# Minibinder against bacterial dihydrofolate reductase: mutant notes

A tryptophan stands out at this site. Large and aromatic, it sits on a helix of the target among other aromatic side chains and methionines, with a lysine and several acidic residues further out. The target is bacterial dihydrofolate reductase, the enzyme that makes tetrahydrofolate. The binder is a small helical protein of 63 residues.

Nobody made or tested any of these binders: the structures and the effects on binding are all computed.

Target sequence: MGKIKLQVQISLDGFIAGPAGEMDWVVSEWDRELKDYVGALMEGVDHILLGRKLAEGFIPYWAANASEEGAAFMNETRKTVFSRTLRDSPWKDVVVEQGNAGAKIRTVKESSKKDLIVYGGADFASSLVAEGLIDEFFLMVNPTILGRGLSIFEKNRELYLLEASEAKTFGCGITVLHYGLKN

Starting binder sequence: DEEDFLDSKSVRDYLAAFNAMFSENPSPLKKFNKLMNSPEVKGMSRKEAVRYIAKKLFGIDVD

A model of the two together, with the target as the first chain:
């Protein structure tokens, strides 16, 4: 049964964006080791889960930038977009799921031989976190304190215990925290 | 929740949604930041500049 991975850029104090959606605090110059780390993570994944807002930018961007490093994974990997109002996919080879996201995700996990990754957006990721559907967290902690912002943890109504797997600091200043959901 | 997402075009919501694009590959963020600091958006408000760049890089119309 495949595991659901969540990978997000996050500030030291737990925000994924500034109060107005600001992303100018995020480290954009990655060192080679971080690129290799993310590449290795992606090798274990054969399915991308997206909310509709992210899909609207994600899918066309990578299609138009197919020669960029990492674009093959982004374009060729199976994608499911979650949307209650979009009936037919406006994107080639992309499945649109209108039903309950939790029920669909549980079904996909049972049939998957590799892992799945959630890229977001924030509302979609927040819902999955709150439902206990994220098996592994990869928090890319940036060396920034925002003080205020948008969080993926605000919808959480239950205490979830986590188990630490790894913490690794990279030359560009990002520290990746890898935690698993504890049953 | 997904219906609220589909009806919203706010700059904030789209920028927050793009976090994941920046998580797996820094290239979209580099391009966004380069455009934000370029003559193409000189004289625009921040909202105007973000709207312009979102359309240019991602093909998205943002309020």
């Amino acid at each position: 049964m495949g595991k659901i991975k969540l990978q997000v850029q996050i500030s030291l104090d737990g925000f994924i964006a500034g109060p107005a959606g600001e992303m100018d605090w995020v480290v954009s110059e990655w060192d080679r080791e971080l690129k290799d780390y993310v590449g290795a993570l992606m090798e274990g994944v054969d399915h991308i889960l997206l909310g509709r807002k992210l899909a609207e930018g994600f899918i066309p961007y990578w299609a138009a930038n197919a020669s960029e490093e990492g674009a093959a994974f982004m374009n060729e990997t199976r994608k499911t977009v979650f949307s209650r109002t979009l009936r037919d996919s406006p994107w080639k080879d992309v499945v649109v799921e209108q039903g309950n996201a939790g029920a669909k995700i549980r079904t996909v996990k049972e049939s998957s031989k590799k892992d799945l990754i959630v890229y977001g957006g924030a509302d979609f990721a927040s819902s999955l976190v709150a439902e206990g559907l994220i098996d592994e967290f990869f928090l890319m902690v940036n060396p920034t304190i925002l003080g205020r912002g948008l969080s993926i943890f605000e919808k959480n109504r239950e205490l979830y215990l986590l188990e630490a797997s790894e913490a690794k600091t990279f030359g560009c200043g990002i520290t990746v925290l890898h935690y698993g959901l504890k049953n | 929740d997904e219906e609220d997402f589909l009806d919203s075009k706010s700059v904030r919501d789209y920028l927050a949604a793009f976090n994941a694009m920046f998580s797996e590959n820094p290239s979209p963020l580099k391009k966004f930041n380069k455009l934000m600091n370029s003559p193409e958006v000189k004289g625009m408000s921040r909202k105007e500049a973000v709207r312009y760049i979102a359309k240019k890089l991602f093909g998205i119309d943002v309020d």

The tryptophan is the target's Trp62. In the starting model, the binder's helix 1 ran past Lys53, Leu54, Phe58 and Tyr119 of the target, while helix 2 lay against the loop from Met23 to Trp30. Each mutant below was compared with the parent, meaning the best design up to that point.

## Glu24 to Ile, Phe32 to Tyr

This mutant changed Glu24 on the binder's helix 1 to Ile and Phe32 on helix 2 to Tyr. Its engagement with the target was predicted to intensify, and it became the parent. Glu24 had lain against the target's Met42, Met74 and Tyr119; Ile24 touched Phe58, Trp62, Met74 and Tyr119. Phe32 had no steady contact, whereas Tyr32 hydrogen-bonded to the backbone of Met23. An uncharged side chain probably suits this nonpolar pocket better, but the binder also shifted, and the two mutations were not separated.

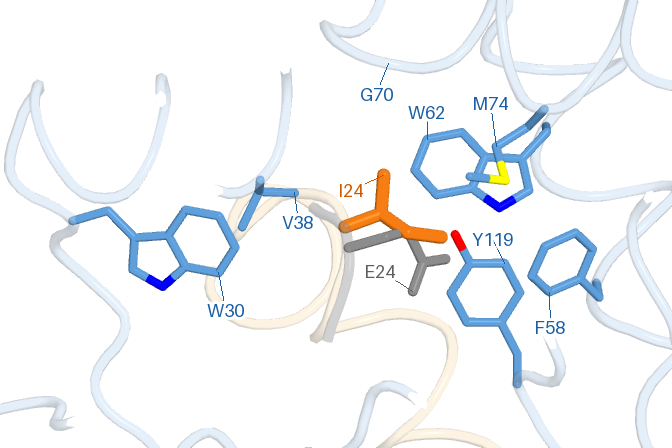
Close-up of Glu24 to Ile, with the old side chain in gray, the new one in orange and the target's Trp30, Val38, Phe58, Trp62, Gly70, Met74 and Tyr119 in blue. Only one of the repeated predictions is pictured each time, with dashes for its possible hydrogen bonds; the text follows the consensus of the predictions, so the two can differ.

## Leu6 to Gln, Asp7 to Lys, Pro26 to Ala, Ser27 to Thr

These four mutations fell in the binder's first loop (Leu6, Asp7) and at the start of helix 2 (Pro26, Ser27). Of parent and mutant, neither was predicted to be the better binder, so the parent stayed. Residues 6 and 7 had no steady contact before or after. Ala26 kept Pro26's contacts with the target's Ser28 and Trp30, and Thr27 rested more firmly on Glu68. With so little altered at the interface, a level result is unsurprising.

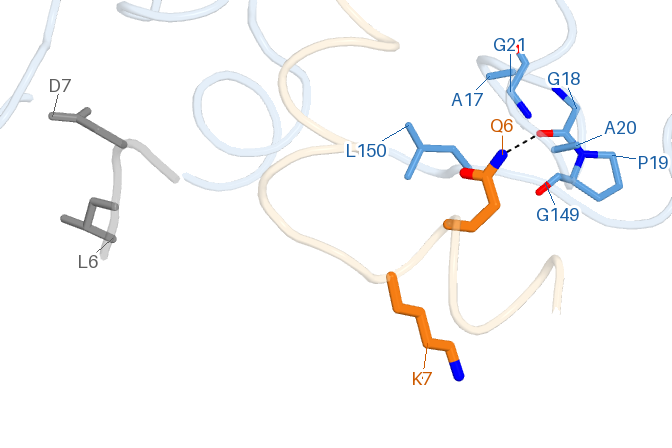
Close-up of Leu6 to Gln and Asp7 to Lys, the old binder laid onto the new pose, with the target's Ala17, Gly18, Pro19, Ala20, Gly21, Gly149 and Leu150.

## Leu15 to Tyr, Ser27 to Lys

Here Leu15 on helix 1 became Tyr and Ser27 on helix 2 became Lys. The binder was predicted to end up binding about as well as before, and the parent was kept. Leu15 had touched only the target's Gly21; the larger Tyr15 also reached Ala20 and Leu150. Lys27 lay along Glu68, where Ser27 had made only slight contact. The contacts don't show why this added reach brought no predicted gain.

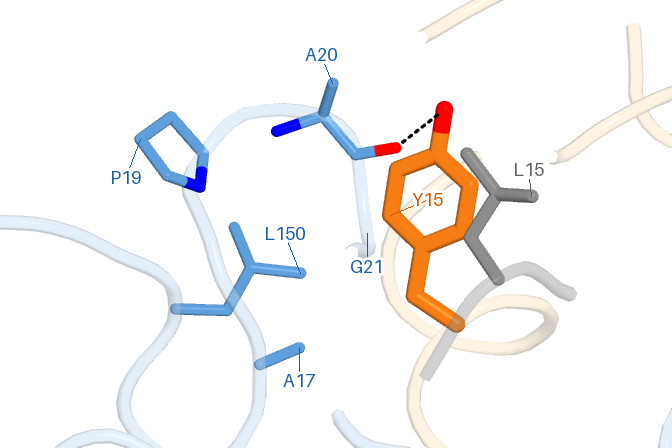
Close-up of Leu15 to Tyr, with the target's Ala17, Pro19, Ala20, Gly21 and Leu150.

## Ile24 to Pro

A single mutation put Pro in place of Ile24 on helix 1. Predicted affinity for the target was essentially unchanged, and the parent stayed. Pro24 kept the contacts with the target's Met74 and Tyr119 but lost those with Phe58 and Trp62. Elsewhere, Tyr32 lost its hydrogen bond to Met23, while Met21 gained contact with Leu54. Pro is also nonpolar, which may be why it was tolerated.

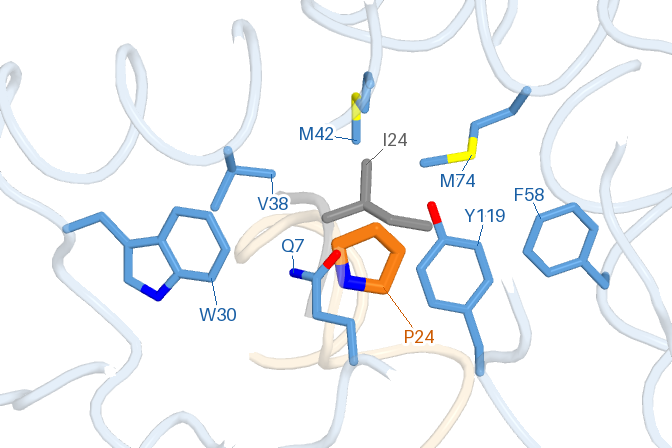
Close-up of Ile24 to Pro, with the target's Gln7, Trp30, Val38, Met42, Phe58, Met74 and Tyr119.

## Asn19 to Gln, Met21 to Leu, Ile24 to Glu, Leu29 to Ala

Three of these mutations were on helix 1 (Asn19, Met21, Ile24) and one on helix 2 (Leu29). The mutant's interface was predicted to bind far worse, and the parent was kept. In the parent, Asn19 hydrogen-bonded to the backbone of the target's Gln9 and Ile16, Met21 and Ile24 filled the aromatic pocket, and Leu29 covered Val26 and Ser28. The mutant had no trustworthy modelled arrangement, so no new contacts can be read and the blame cannot be divided.

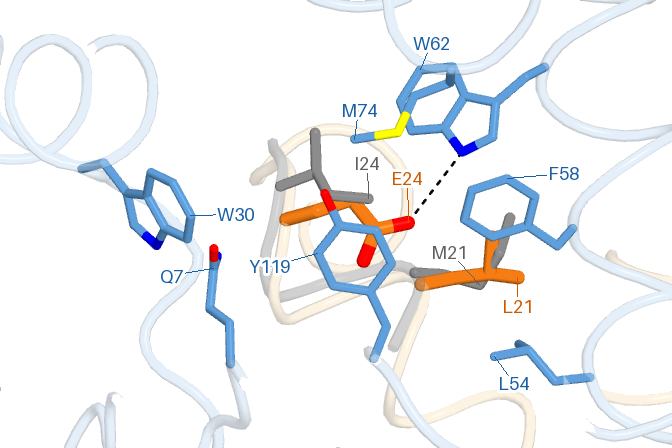
Close-up of Ile24 to Glu and Met21 to Leu, with the target's Gln7, Trp30, Leu54, Phe58, Trp62, Met74 and Tyr119.

## Asn19 to Leu, Ile24 to Phe

Both mutations were on helix 1: Asn19 to Leu and Ile24 to Phe. With them made, the binder was expected to bind the target worse, and the parent stayed. Leu19 touched Met23 but lost both hydrogen bonds to the backbone of the target's Gln9 and Ile16, which its nonpolar side chain cannot form. Phe24 still met Trp62 and Met74, and gained Met42 and Gly70, but lost Phe58 and Tyr119. The lost hydrogen bonds are a likely part of the cost, though the mutations were not tried apart.

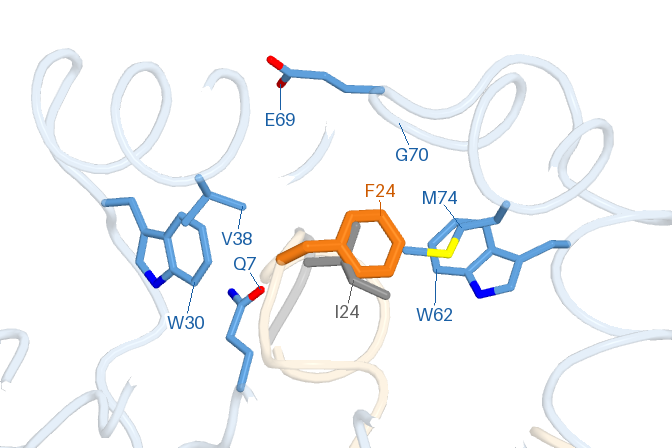
Close-up of Ile24 to Phe, with the target's Gln7, Trp30, Val38, Trp62, Glu69, Gly70 and Met74.

## Ala20 to Val

This mutant enlarged one small side chain on helix 1, Ala20 to Val. Its engagement with the target was predicted to remain steady, and the parent was kept. Both residues touched the target's Leu54 and Tyr119. Tyr14 lost a hydrogen bond to Glu56, but the contacts at position 20 itself were the same, in keeping with the level result.

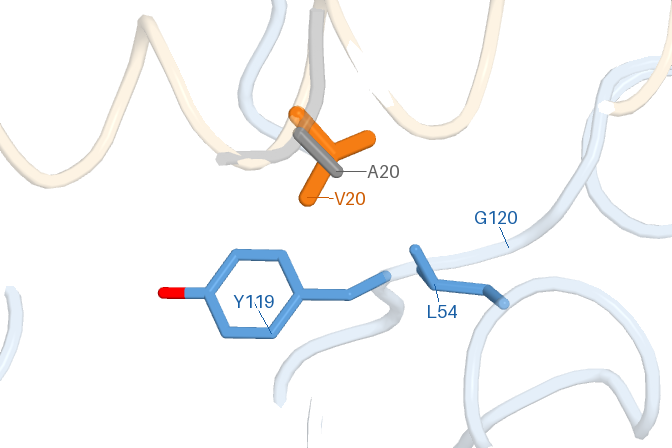
Close-up of Ala20 to Val, with the target's Leu54, Tyr119 and Gly120.

## Ser23 to Asp, Leu29 to Phe, Arg46 to Asn, Phe58 to Tyr

These mutations were spread over helix 1 (Ser23), helix 2 (Leu29) and helix 3 (Arg46, Phe58). Of the two, the parent was predicted to be the better binder by a wide margin. In the parent, Ser23 bonded to the backbone of the target's Gln9, Leu29 covered Val26 and Ser28, Arg46 formed salt bridges with Glu22 and Asp24, and Phe58 touched Tyr61. Asn46 has no charge with which to keep those bridges, a plausible part of the loss. The mutant's modelled arrangement was again unreliable, so nothing firmer can be said.

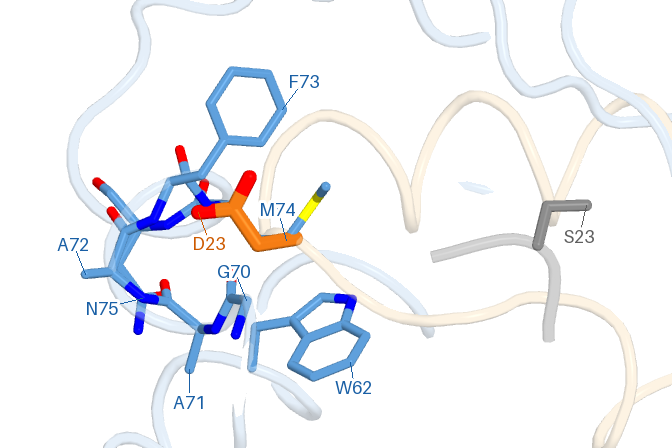
Close-up of Ser23 to Asp, the variant laid onto the earlier design's pose, with the target's Trp62, Gly70, Ala71, Ala72, Phe73, Met74 and Asn75.

## Lys9 to Glu, Ser23 to Thr, Ser27 to Lys

Lys9 and Ser23 on helix 1 became Glu and Thr, and Ser27 on helix 2 became Lys. The binder was predicted to end up binding better, and all three mutations were carried forward. Thr23 kept its backbone's hydrogen bond to Gln7 and added contacts with the target's Val8 and Met140, perhaps through its extra methyl group. It gave up the side-chain bond to Gln9. Glu9 came near Asp123, a like charge that would not be expected to help, and Lys27 made no steady contact. Which mutation mattered is unknown.

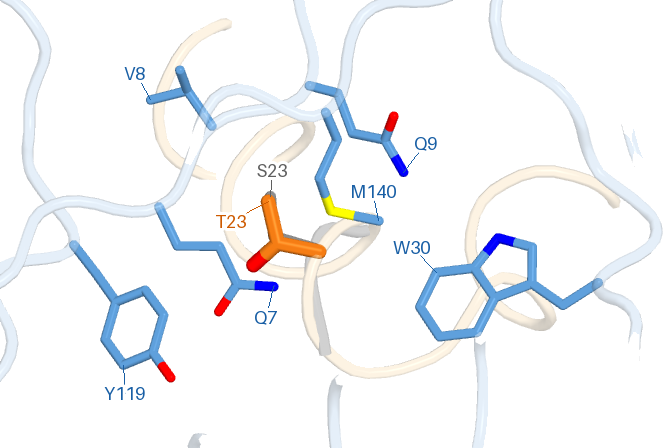
Close-up of Ser23 to Thr, with the target's Gln7, Val8, Gln9, Trp30, Tyr119 and Met140.

## Ser10 to Asp

One mutation on helix 1 turned Ser10 into Asp. Predicted affinity for the target improved, and the mutant became the parent. Ser10 had made no steady contact; Asp10 formed a salt bridge with the target's Lys53. Opposite charges attract, so this is the likely reason, and no other mutation clouds it.

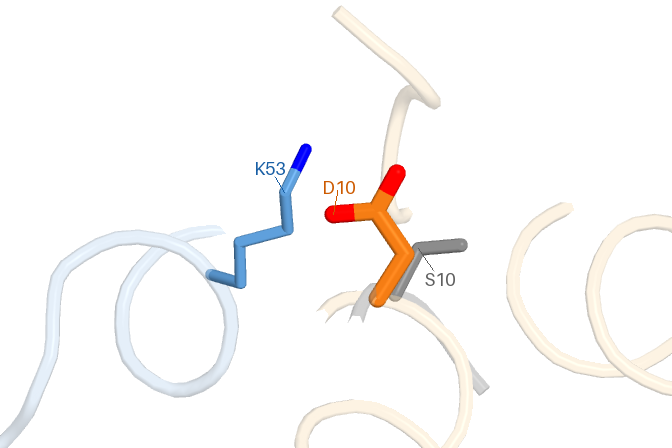
Close-up of Ser10 to Asp, with the target's Lys53.

## Ala16 to Asn

This mutant changed Ala16 on helix 1 to Asn. The interface with the target was predicted to bind worse, and the parent stayed. Asn16 kept Ala16's contacts with Gly121 and Ala122 and added Ile16 of the target. Meanwhile the binder's Phe5 lost Pro19 and Gly21, and Leu6 lost Leu150. The bulkier, polar Asn may fit less well here, although local contacts alone would not have foretold the loss.

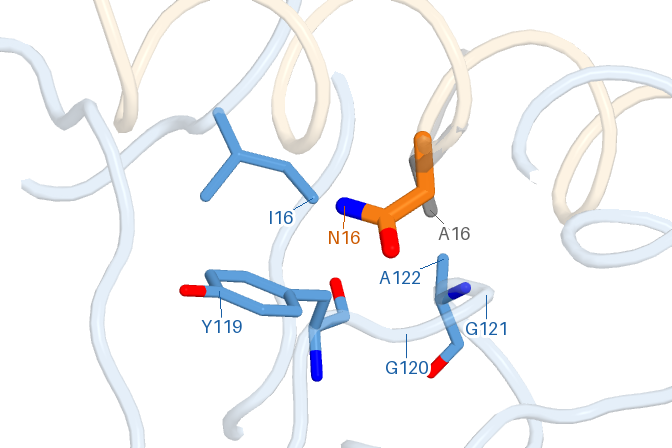
Close-up of Ala16 to Asn, with the target's Ile16, Tyr119, Gly120, Gly121 and Ala122.

## Thr23 to Ser, Ile24 to Glu

Two neighbours on helix 1 changed: Thr23 to Ser and Ile24 to Glu. With both made, the binder was expected to bind the target worse, and the parent was kept. Ser23 regained a hydrogen bond to the backbone of Gln9 but lost Val8 and Met140. Glu24 kept Met42 and Met74 and hydrogen-bonded to Tyr119, but lost Phe58, Trp62 and Gly70. A charged side chain is probably a poor match for that nonpolar pocket, though Ser23 may have contributed.

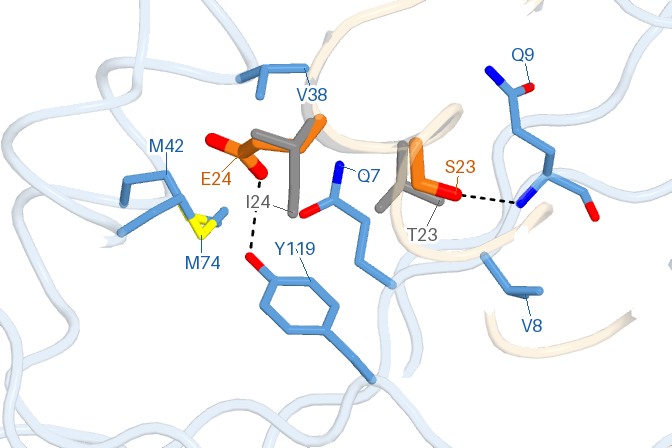
Close-up of Ile24 to Glu and Thr23 to Ser, with the target's Gln7, Val8, Gln9, Val38, Met42, Met74 and Tyr119.

## Leu15 to Ile, Phe18 to Ile, Ala20 to Asp, Met21 to Gly

All four mutations were on helix 1. Engagement with the target was predicted to fade badly, and the parent stayed. Ile15 lost Ala17 and Met23 of the target, while Ile18 gained a firmer hold on Met23. Asp20 kept Phe58 and Tyr119 and bonded to the backbone of Gly120. Gly21, lacking a side chain, made only faint contact with Phe58 and Trp62 and none with Tyr61. That loss is a likely contributor, but the four were never separated.

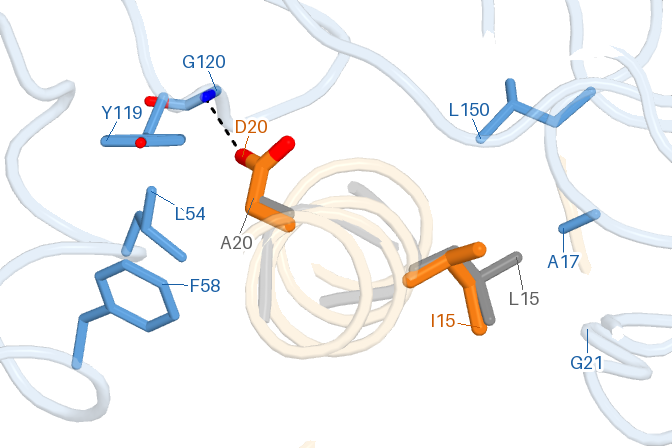
Close-up of Leu15 to Ile and Ala20 to Asp, with the target's Ala17, Gly21, Leu54, Phe58, Tyr119, Gly120 and Leu150.

## Thr23 to Ser, Ile24 to Ala

Thr23 again became Ser, this time with Ile24 to Ala beside it. Of the two, the parent was the predicted better binder. Ser23 once more exchanged Val8 and Met140 for a bond to the backbone of Gln9. Ala24 only grazed Trp30, Val38, Met42 and Met74, and no longer met Phe58, Trp62 or Tyr119. Ala is probably too small to fill the pocket, with Ser23 again a possible factor.

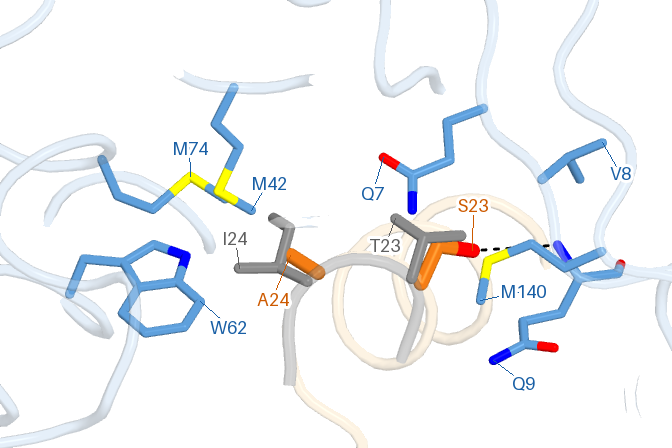
Close-up of Thr23 to Ser and Ile24 to Ala, with the target's Gln7, Val8, Gln9, Met42, Trp62, Met74 and Met140.

## Ala17 to Thr, Met21 to Leu, Leu29 to Asn, Leu57 to Tyr

These mutations touched helix 1 (Ala17, Met21), helix 2 (Leu29) and helix 3 (Leu57). The binder was predicted to end up binding better, and all four were carried forward. Thr17 kept Leu54 and added Gly57, and Leu21 held the same three aromatic residues as Met21. Asn29 replaced Leu29's contacts with hydrogen bonds to Ser28 and to the backbone of Met23 and Val26, which a polar side chain can make and Leu cannot. Tyr57 had no steady contact. The salt bridge from Asp10 to Lys53 disappeared, yet the prediction still rose; the credit cannot be assigned.

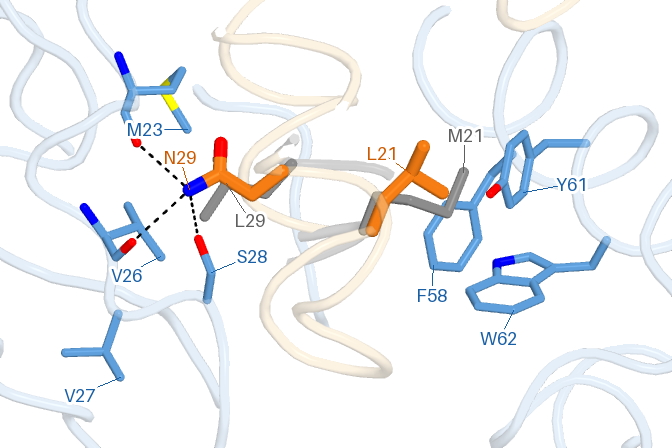
Close-up of Leu29 to Asn and Met21 to Leu, with the target's Met23, Val26, Val27, Ser28, Phe58, Tyr61 and Trp62.

## Ile24 to Met, Tyr32 to Phe

Ile24 on helix 1 became Met, and Tyr32 on helix 2 became Phe. Predicted affinity for the target was reduced, and the parent stayed. Met24 kept Met42, Trp62, Gly70 and Met74 but traded Tyr119 for Phe73. Phe32 still touched Met23 but, without a hydroxyl group, lost the hydrogen bond to the backbone of Gly21. That may explain part of the drop, though Met24 could share in it.

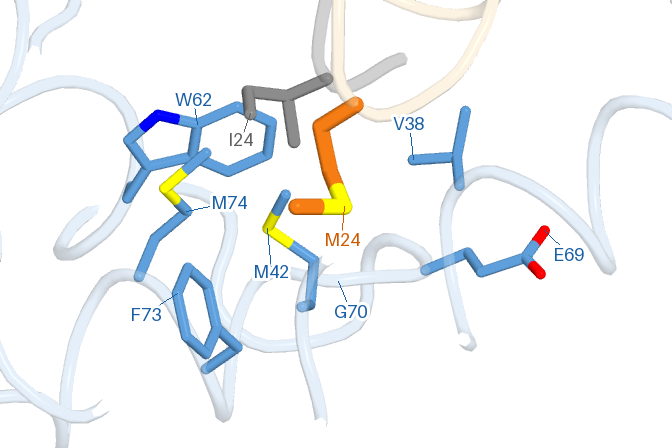
Close-up of Ile24 to Met, with the target's Val38, Met42, Trp62, Glu69, Gly70, Phe73 and Met74.

## The final design

The best design overall was therefore the mutant that introduced Thr17, Leu21, Asn29 and Tyr57, on top of the mutations carried forward before it. It was predicted to bind far better than the starting binder, with a confidently modelled interface.

Final binder sequence: DEEDFLDSEDVRDYLATFNALFTINPKPNKKYNKLMNSPEVKGMSRKEAVRYIAKKYFGIDVD

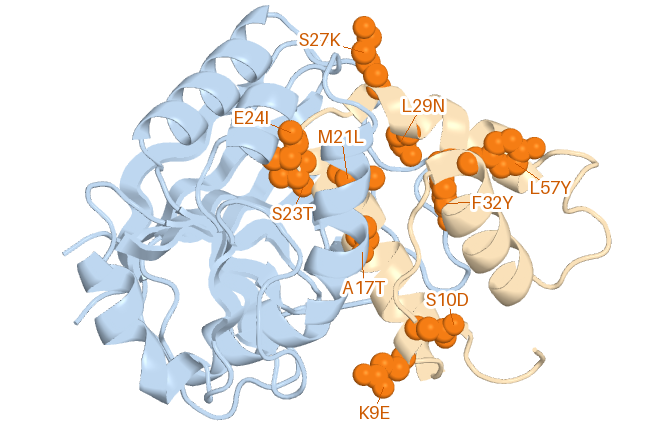
The whole final complex, with the target in pale blue, the binder in pale orange and the side chains that differ from the start as orange spheres.

## What this target wants from a binder

The predictions favor a nonpolar, mid-sized side chain at binder position 24, facing the target's Met42, Trp62, Met74 and Tyr119. Ile was the best found and Pro came out level; Glu, Ala, Phe and Met all appeared in weaker mutants, though always alongside other mutations. Position 21 belongs against Phe58, Tyr61 and Trp62, where Met and Leu both made the contacts and Gly hardly did.

Polar groups appear to matter where the target offers its backbone. Asn19 reached Gln9 and Ile16, and both mutants that replaced it fell, each with other changes. Tyr32 appeared in a gain, and its loss in a drop. Asn29 came in with a gain, while Ala and Phe there belonged to mutants that fell far. Thr23 looked preferable to Ser, again without a clean test.

Position 16 favors a small Ala, the clearest warning against added bulk or polarity, while position 20 accepted Val as readily as Ala. An acidic residue at position 10 was favored on its own evidence, probably through Lys53, though the final model no longer shows that salt bridge. Above all, the predictions advise against placing charge in the aromatic pocket or giving up the hydrogen bonds around it.